Engineer: The target is an RNA-binding protein from Halobacteriales.

Target sequence: MSDDDAREGRFLVTHADEESAVLKDVDRGQVHTLADNPGVEAGDILEGAVEPEPPMEVTYALVEVETRRHPTVEESPEPPTAQEREVAADQPEGEVTRTERAGTGELHVLTVPEGETEAAVADVLEDEATLARAARLGIERVEVRSEPGVVSVRYLP

Starting binder: MRRRRSLEERARALRRINRKILMGILGSNPRRRELIERFLEVRRRMGDPERAFRDFSEILQLASRAKEEGDEAALERELERYIRRRRR

Predicted structure:
Amino acid sequence: MSDDDAREGRFLVTHADEESAVLKDVDRGQVHTLADNPGVEAGDILEGAVEPEPPMEVTYALVEVETRRHPTVEESPEPPTAQEREVAADQPEGEVTRTERAGTGELHVLTVPEGETEAAVADVLEDEATLARAARLGIERVEVRSEPGVVSVRYLP
Amino acid sequence: MRRRRSLEERARALRRINRKILMGILGSNPRRRELIERFLEVRRRMGDPERAFRDFSEILQLASRAKEEGDEAALERELERYIRRRRR
């Protein structure tokens, strides 16, 4: 098949079952439905290429996979670090501070009403955007720490 | 083991994926849940798997956009449009 139709990209598998899958290009935002699942799972991050399937060209085939990663997103029993608490103390409720880590990864400190902390953690753990950012950063795990009013989202290699 | 799926089998798979995604975005109230089920049933009953593939794929694109933009009402209107145009 012609490479002229292939679209290279970085894809998050947002949905999958035994028969089909949905990939989202994390850089361009395009969704590519695979009518035949070649063995990918939701949460996979793929670097590769997709190509429209004839004759309808409304679904795609995954034609190249250079890398396949599956970052973990997990809640930690550890509280936010002292530094993260200092950041939280200096920012308005409802704000997020994003800091680049030395080397690879990012740190996000969220401040929320104390009664909303558990919901905020659940949102981060379930949010497709968390994995999409992990994909763009090229990291292997996301660790979520919290205490009343403070959520630390740690994108780590 | 890999095998070729019939067009009908693949349409069923897309229908399942559509249901899952739409329920995740709109499924918070009974009226919206009923709308989703009606859309999926109308597409199944049309008996045109190629059109079903097209419609299901297009709805997935719209769902992704609606989720990013927080515009659930736009997605709801699209589902109603698909039901209306295809019920005959």
């Amino acid at each position: 098949m012609s490479d002229d139709d292939a679209r290279e990209g970085r894809f998050l598998v947002t949905h999958a079952d035994e028969e089909s899958a949905v990939l989202k290009d994390v850089d361009r935002g395009q969704v590519h439905t695979l009518a035949d699942n070649p063995g990918v799972e939701a949460g996979d991050i793929l670097e590769g290429a997709v190509e429209p399937e004839p004759p309808m060209e409304v679904t795609y085939a995954l034609v190249e996979v250079e890398t396949r990663r599956h970052p973990t997103v997990e809640e930690s029993p550890e509280p936010p670090t002292a530094q993260e608490r200092e950041v939280a103390a200096d920012q308005p409720e409802g704000e997020v501070t994003r800091t680049e880590r030395a080397g690879t990864g990012e740190l996000h400190v969220l401040t929320v009403p104390e009664g909303e902390t558990e919901a905020a953690v659940a949102d981060v753990l379930e949010d497709e955007a968390t994995l999409a950012r992990a994909a763009r950063l090229g990291i292997e795990r996301v660790e979520v720490r919290s205490e009343p009013g403070v959520v630390s989202v740690r994108y780590l290699p | 083991m890999r095998r070729r799926r019939s067009l009908e089998e693949r349409a069923r798979a897309l229908r399942r994926i559509n249901r899952k995604i739409l329920m995740g975005i709109l499924g918070s109230n009974p009226r919206r849940r009923e709308l989703i089920e009606r859309f999926l049933e109308v597409r199944r009953r049309m008996g045109d798997p190629e059109r079903a593939f097209r419609d299901f794929s297009e709805i997935l694109q719209l769902a992704s956009r609606a989720k990013e933009e927080g515009d659930e009402a736009a997605l709801e209107r699209e589902l109603e449009r698909y039901i209306r145009r295809r019920r005959r």

Analyst: All structures and binding effects here are model predictions, and experiments might show something different.

Engineer: The first candidate is I21L, in the binder's first helix, where isoleucine rests against target H15. What happens?

Analyst: It is less likely to bind, by the model, and has no reliable placement. Leucine is just as hydrophobic but branches differently, so shape probably matters here.

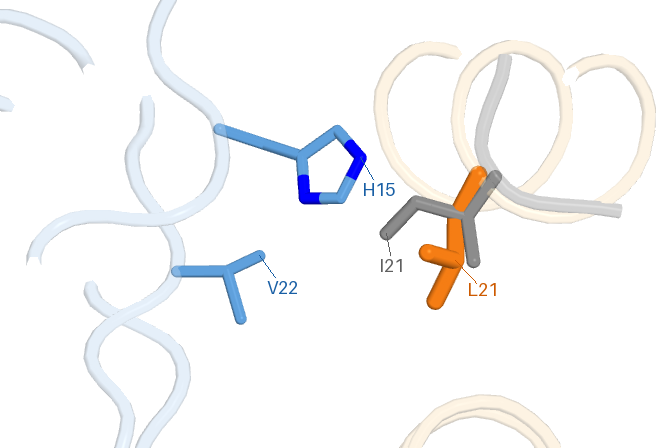
I21L near target H15 and V22, with the old side chain gray, the new one orange and target residues blue. Here and below, any dashes link polar atoms that lie close in one sampled model; the description keeps to bonds found in a majority of the models.

Engineer: What about I17D? That isoleucine, in the same helix, touches target H15 and A16.

Analyst: A predicted loss, with no trustworthy pose. Aspartate probably gives up nonpolar contact while bringing negative charge near the target's D17 and E19.

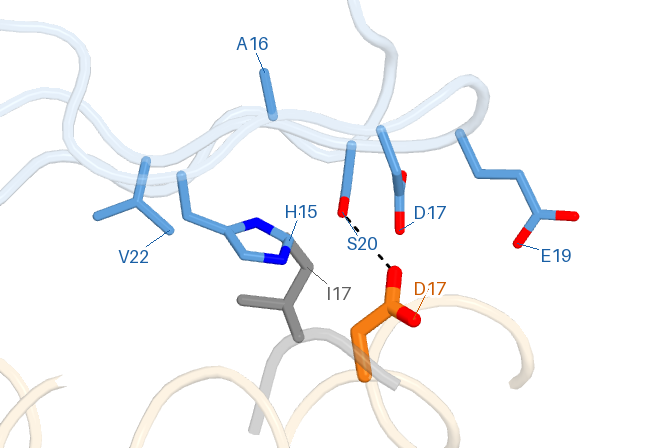
I17D with target H15, A16, D17, E19, S20 and V22.

Engineer: R16M replaces an arginine that forms salt bridges with target D17 and E19.

Analyst: The predicted effect is neutral, so the baseline stays. Methionine makes no lasting contact, while binder L14 picks up target T33. Those bridges seem dispensable, perhaps because water competes for them.

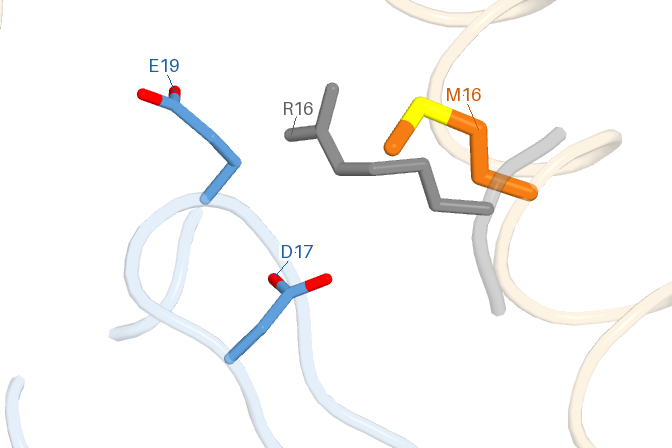
R16M beside target D17 and E19.

Engineer: Next come R5M, R16F, I17F and L60K together. Binder R5, in a loop, touches target E19 and pairs with D36; L60, in the third helix, meets T33. Positions 16 and 17 start with the contacts just described.

Analyst: The set is predicted to weaken binding, and its position is uncertain. Removing arginines near an acidic surface or charging a nonpolar contact could be responsible, but no change is isolated.

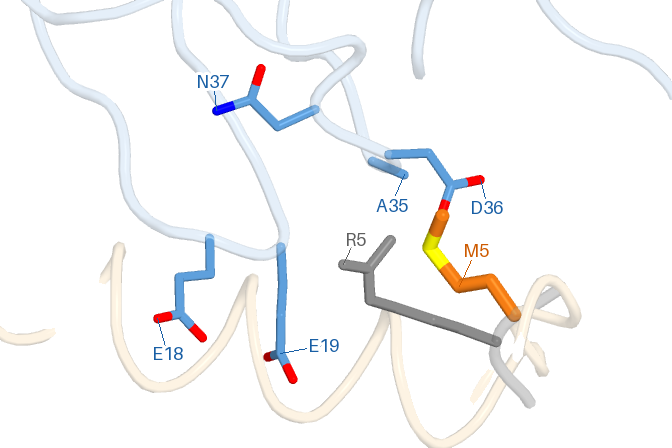
R5M overlaid on the baseline pose, with target E18, E19, A35, D36 and N37.

Engineer: And A13S, I17F, S64D and K67V? Besides I17's contacts, binder A13 touches target E19, S64 hydrogen-bonds to K24, and K67 pairs with E128.

Analyst: It is level by the score and is not kept. Binder S13 hydrogen-bonds to E19, and F17 spreads across target H15, A16, D17, S20, A21 and V22. Binder D64 pairs with K24 but sits near the like-charged E128, whose bridge is gone, as is R16's to target D17. Gains and losses may cancel.

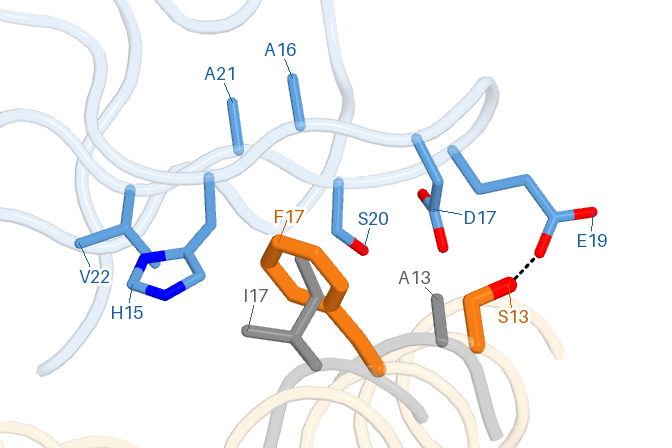
I17F and A13S with target H15, A16, D17, E19, S20, A21 and V22.

Engineer: How does I17R do, replacing the isoleucine against target H15 and A16?

Analyst: It is inferior by the score, with no dependable arrangement. Both charges fare poorly here, suggesting this spot prefers a nonpolar side chain despite the nearby acids.

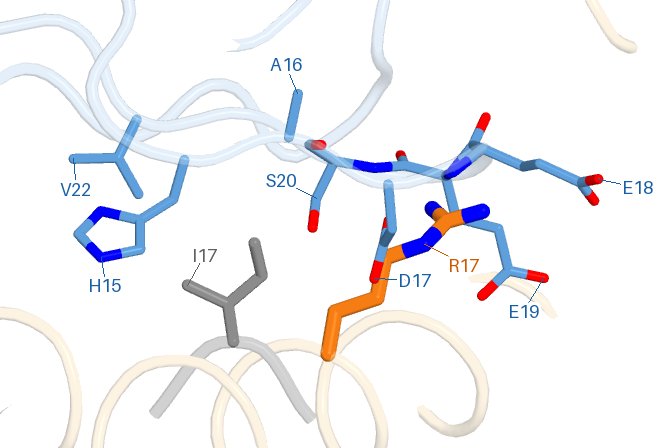
I17R overlaid on the baseline pose, with target H15, A16, D17, E18, E19, S20 and V22.

Engineer: R5K changes the loop arginine that touches target E19 and pairs with D36.

Analyst: Predicted binding is about the same, and the baseline holds. Lysine keeps both contacts and hydrogen-bonds to E19's backbone, while binder L14 reaches T33. Either positive side chain appears to serve.

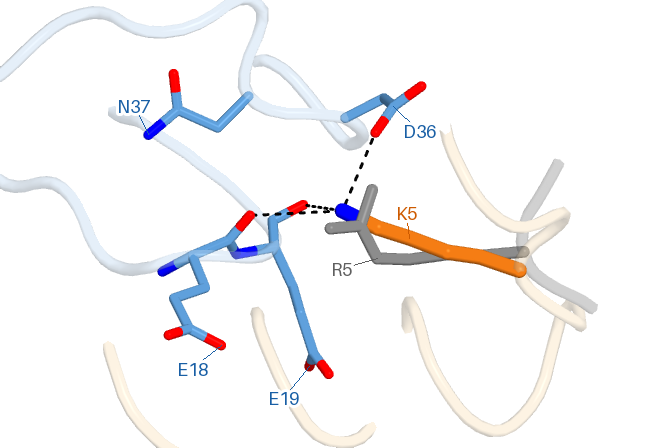
R5K with target E18, E19, D36 and N37.

Engineer: Now R10K, A13S, I17F and F53H. Binder R10 pairs with target D36, A13 touches E19, I17 meets H15 and A16, and F53, in the third helix, lies against M56.

Analyst: This candidate is more likely to bind, by the model, and becomes the baseline. K10 bridges target D36 and E53, S13 hydrogen-bonds to E19, F17 again covers the broader patch, and H53 hydrogen-bonds to V58's backbone. Binder L14 gains A35, though R5's packing with E19, R16's bridge to D17 and L60's contact with T33 go. Broader packing and charge pairing may help, but the credit belongs to the set.

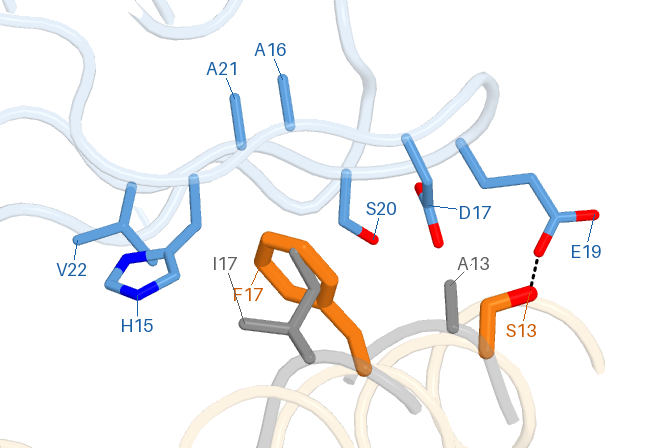
I17F and A13S beside target H15, A16, D17, E19, S20, A21 and V22.

Engineer: L40Y is in the second helix, where leucine has no regular contact with the target.

Analyst: There is no real predicted difference, so it is dropped. Tyrosine also stays off the interface, which probably explains why.

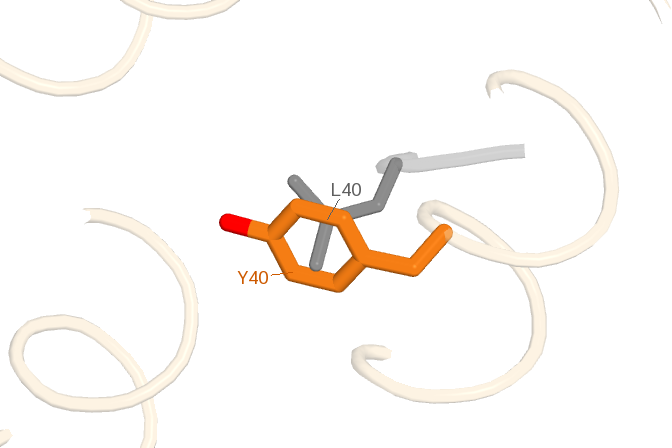
L40Y, with no target residue close enough to draw.

Engineer: What of S13I, R16P, I21L and E50F? Binder S13 hydrogen-bonds to target E19, R16 pairs with it, I21 touches H15, and E50 touches M56.

Analyst: A large predicted loss, and the model cannot settle on a pose. Proline may disrupt the first helix, isoleucine may crowd E19, and I21L is already unfavorable alone. Their shares cannot be separated.

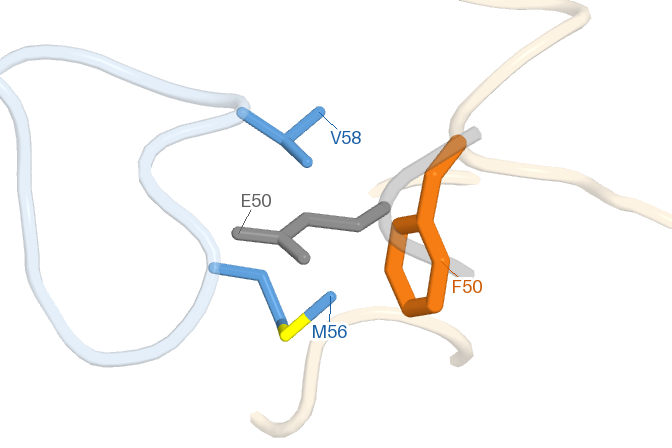
E50F with target M56 and V58.

Engineer: I21A shortens the side chain that rests against target H15.

Analyst: The predicted effect is negative. Alanine still touches H15 and adds a backbone hydrogen bond, while binder I25 reaches H15 and E68 pairs with target R136. Those additions don't explain the decline, but alongside I21L it suggests that isoleucine's size and shape both count.

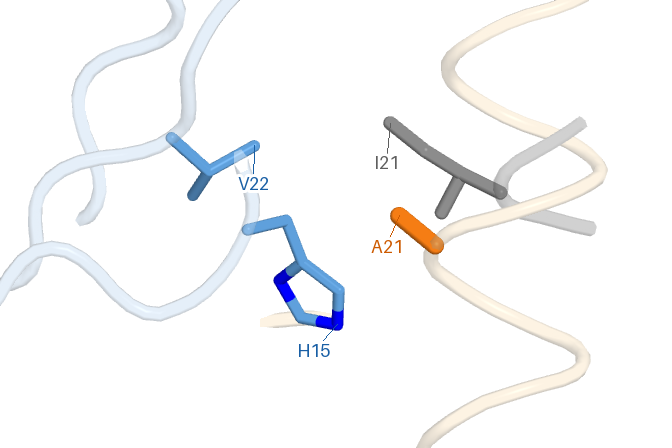
I21A with target H15 and V22.

Engineer: Then R5K, P49A, H53R and Q61E. Binder R5 pairs with target D36 and hydrogen-bonds to the backbone of E19 and A35. P49 grazes M56 and V58, H53 bonds to V58's backbone, and Q61 touches Q30 and V31.

Analyst: It is far inferior by the score, with no credible docking. R5K alone is neutral in the starting design, so suspicion falls on the third-helix changes, perhaps the new charges near target valines.

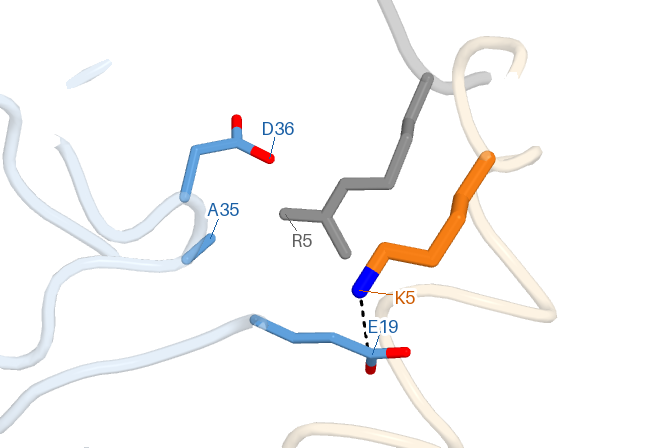
R5K with target E19, A35 and D36.

Engineer: How about R2K, F17Y, Q61N and S64A? Binder R2 has no stable contact, F17 covers the patch around target A16 and V22, Q61 touches Q30 and V31, and S64 hydrogen-bonds to K24.

Analyst: They are predicted to weaken binding greatly, leaving the placement unresolved. Tyrosine's hydroxyl might fit poorly, or the shorter residues at 61 and 64 might lose contacts; the cause is unclear.

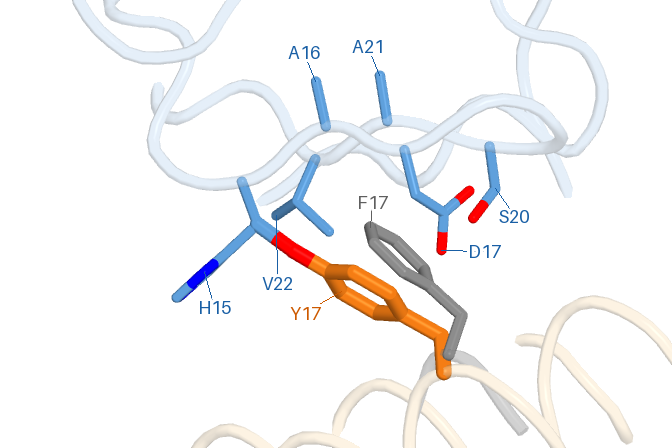
F17Y with target H15, A16, D17, S20, A21 and V22.

Engineer: H53L replaces the histidine that touches target V58 and hydrogen-bonds to its backbone.

Analyst: A large predicted gain, and it is the new baseline. Leucine only brushes V58, binder L14 shifts from target A35 to T33, and S64 loses its bond to K24. These contacts don't explain the gain. Leucine may stabilize the helix or suit the nonpolar surroundings better than histidine.

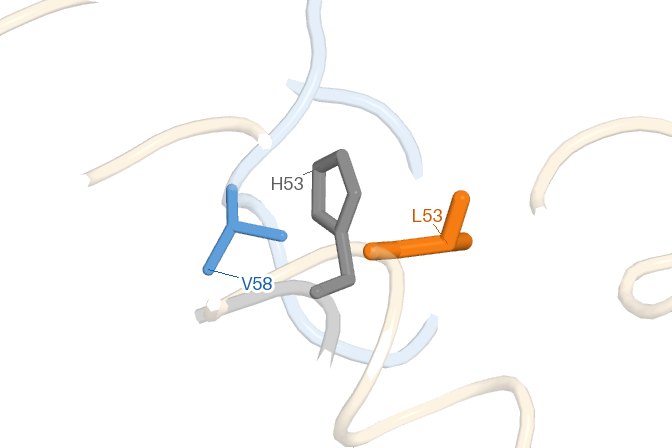
H53L beside target V58, with the old binder overlaid on the new pose.

Engineer: S13G removes the serine side chain that touches and hydrogen-bonds to target E19.

Analyst: It is predicted to strengthen binding and is carried forward. Glycine just skims E19 and S20, but binder R5 now pairs with E19, L7 reaches P55, and L14 regains A35. Glycine usually destabilizes helices, yet here it may let the surfaces settle together.

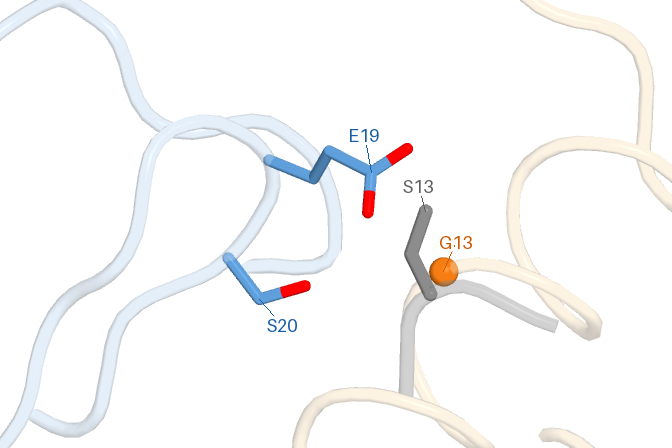
S13G with target E19 and S20.

Engineer: Which design is best overall?

Analyst: That last candidate, which carries R10K, A13G, I17F and F53L. It is far superior to the start by the score, and its interface is confidently predicted.

Final binder: MRRRRSLEEKARGLRRFNRKILMGILGSNPRRRELIERFLEVRRRMGDPERALRDFSEILQLASRAKEEGDEAALERELERYIRRRRR

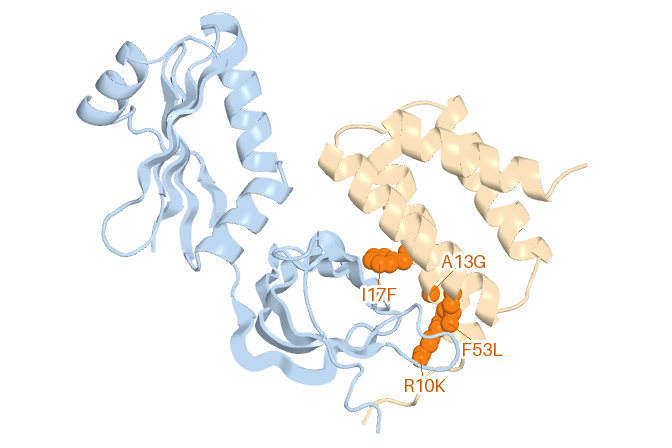
The final complex, with the target pale blue, the binder pale orange and side chains that differ from the start as orange spheres.

Engineer: So what does this target want from a binder?

Analyst: The predictions favor a nonpolar center with charged edges. Binder F17 covers the strand surface around target A16 and V22, I21 fits against H15, and L14, L60 and Q61 meet the region of V31, T33 and A35. Positive side chains at binder 5 and 10 engage target E19, D36 and E53, while E68 pairs with K24; R16's bridges appear optional. Glycine is favored over serine at 13, and leucine over histidine at 53, although each gives up a hydrogen bond.

The predictions argue against either charge at 17 and against leucine or alanine at 21. Proline in the first helix and substitutions at 61 also deserve caution, though that evidence comes only from combined changes.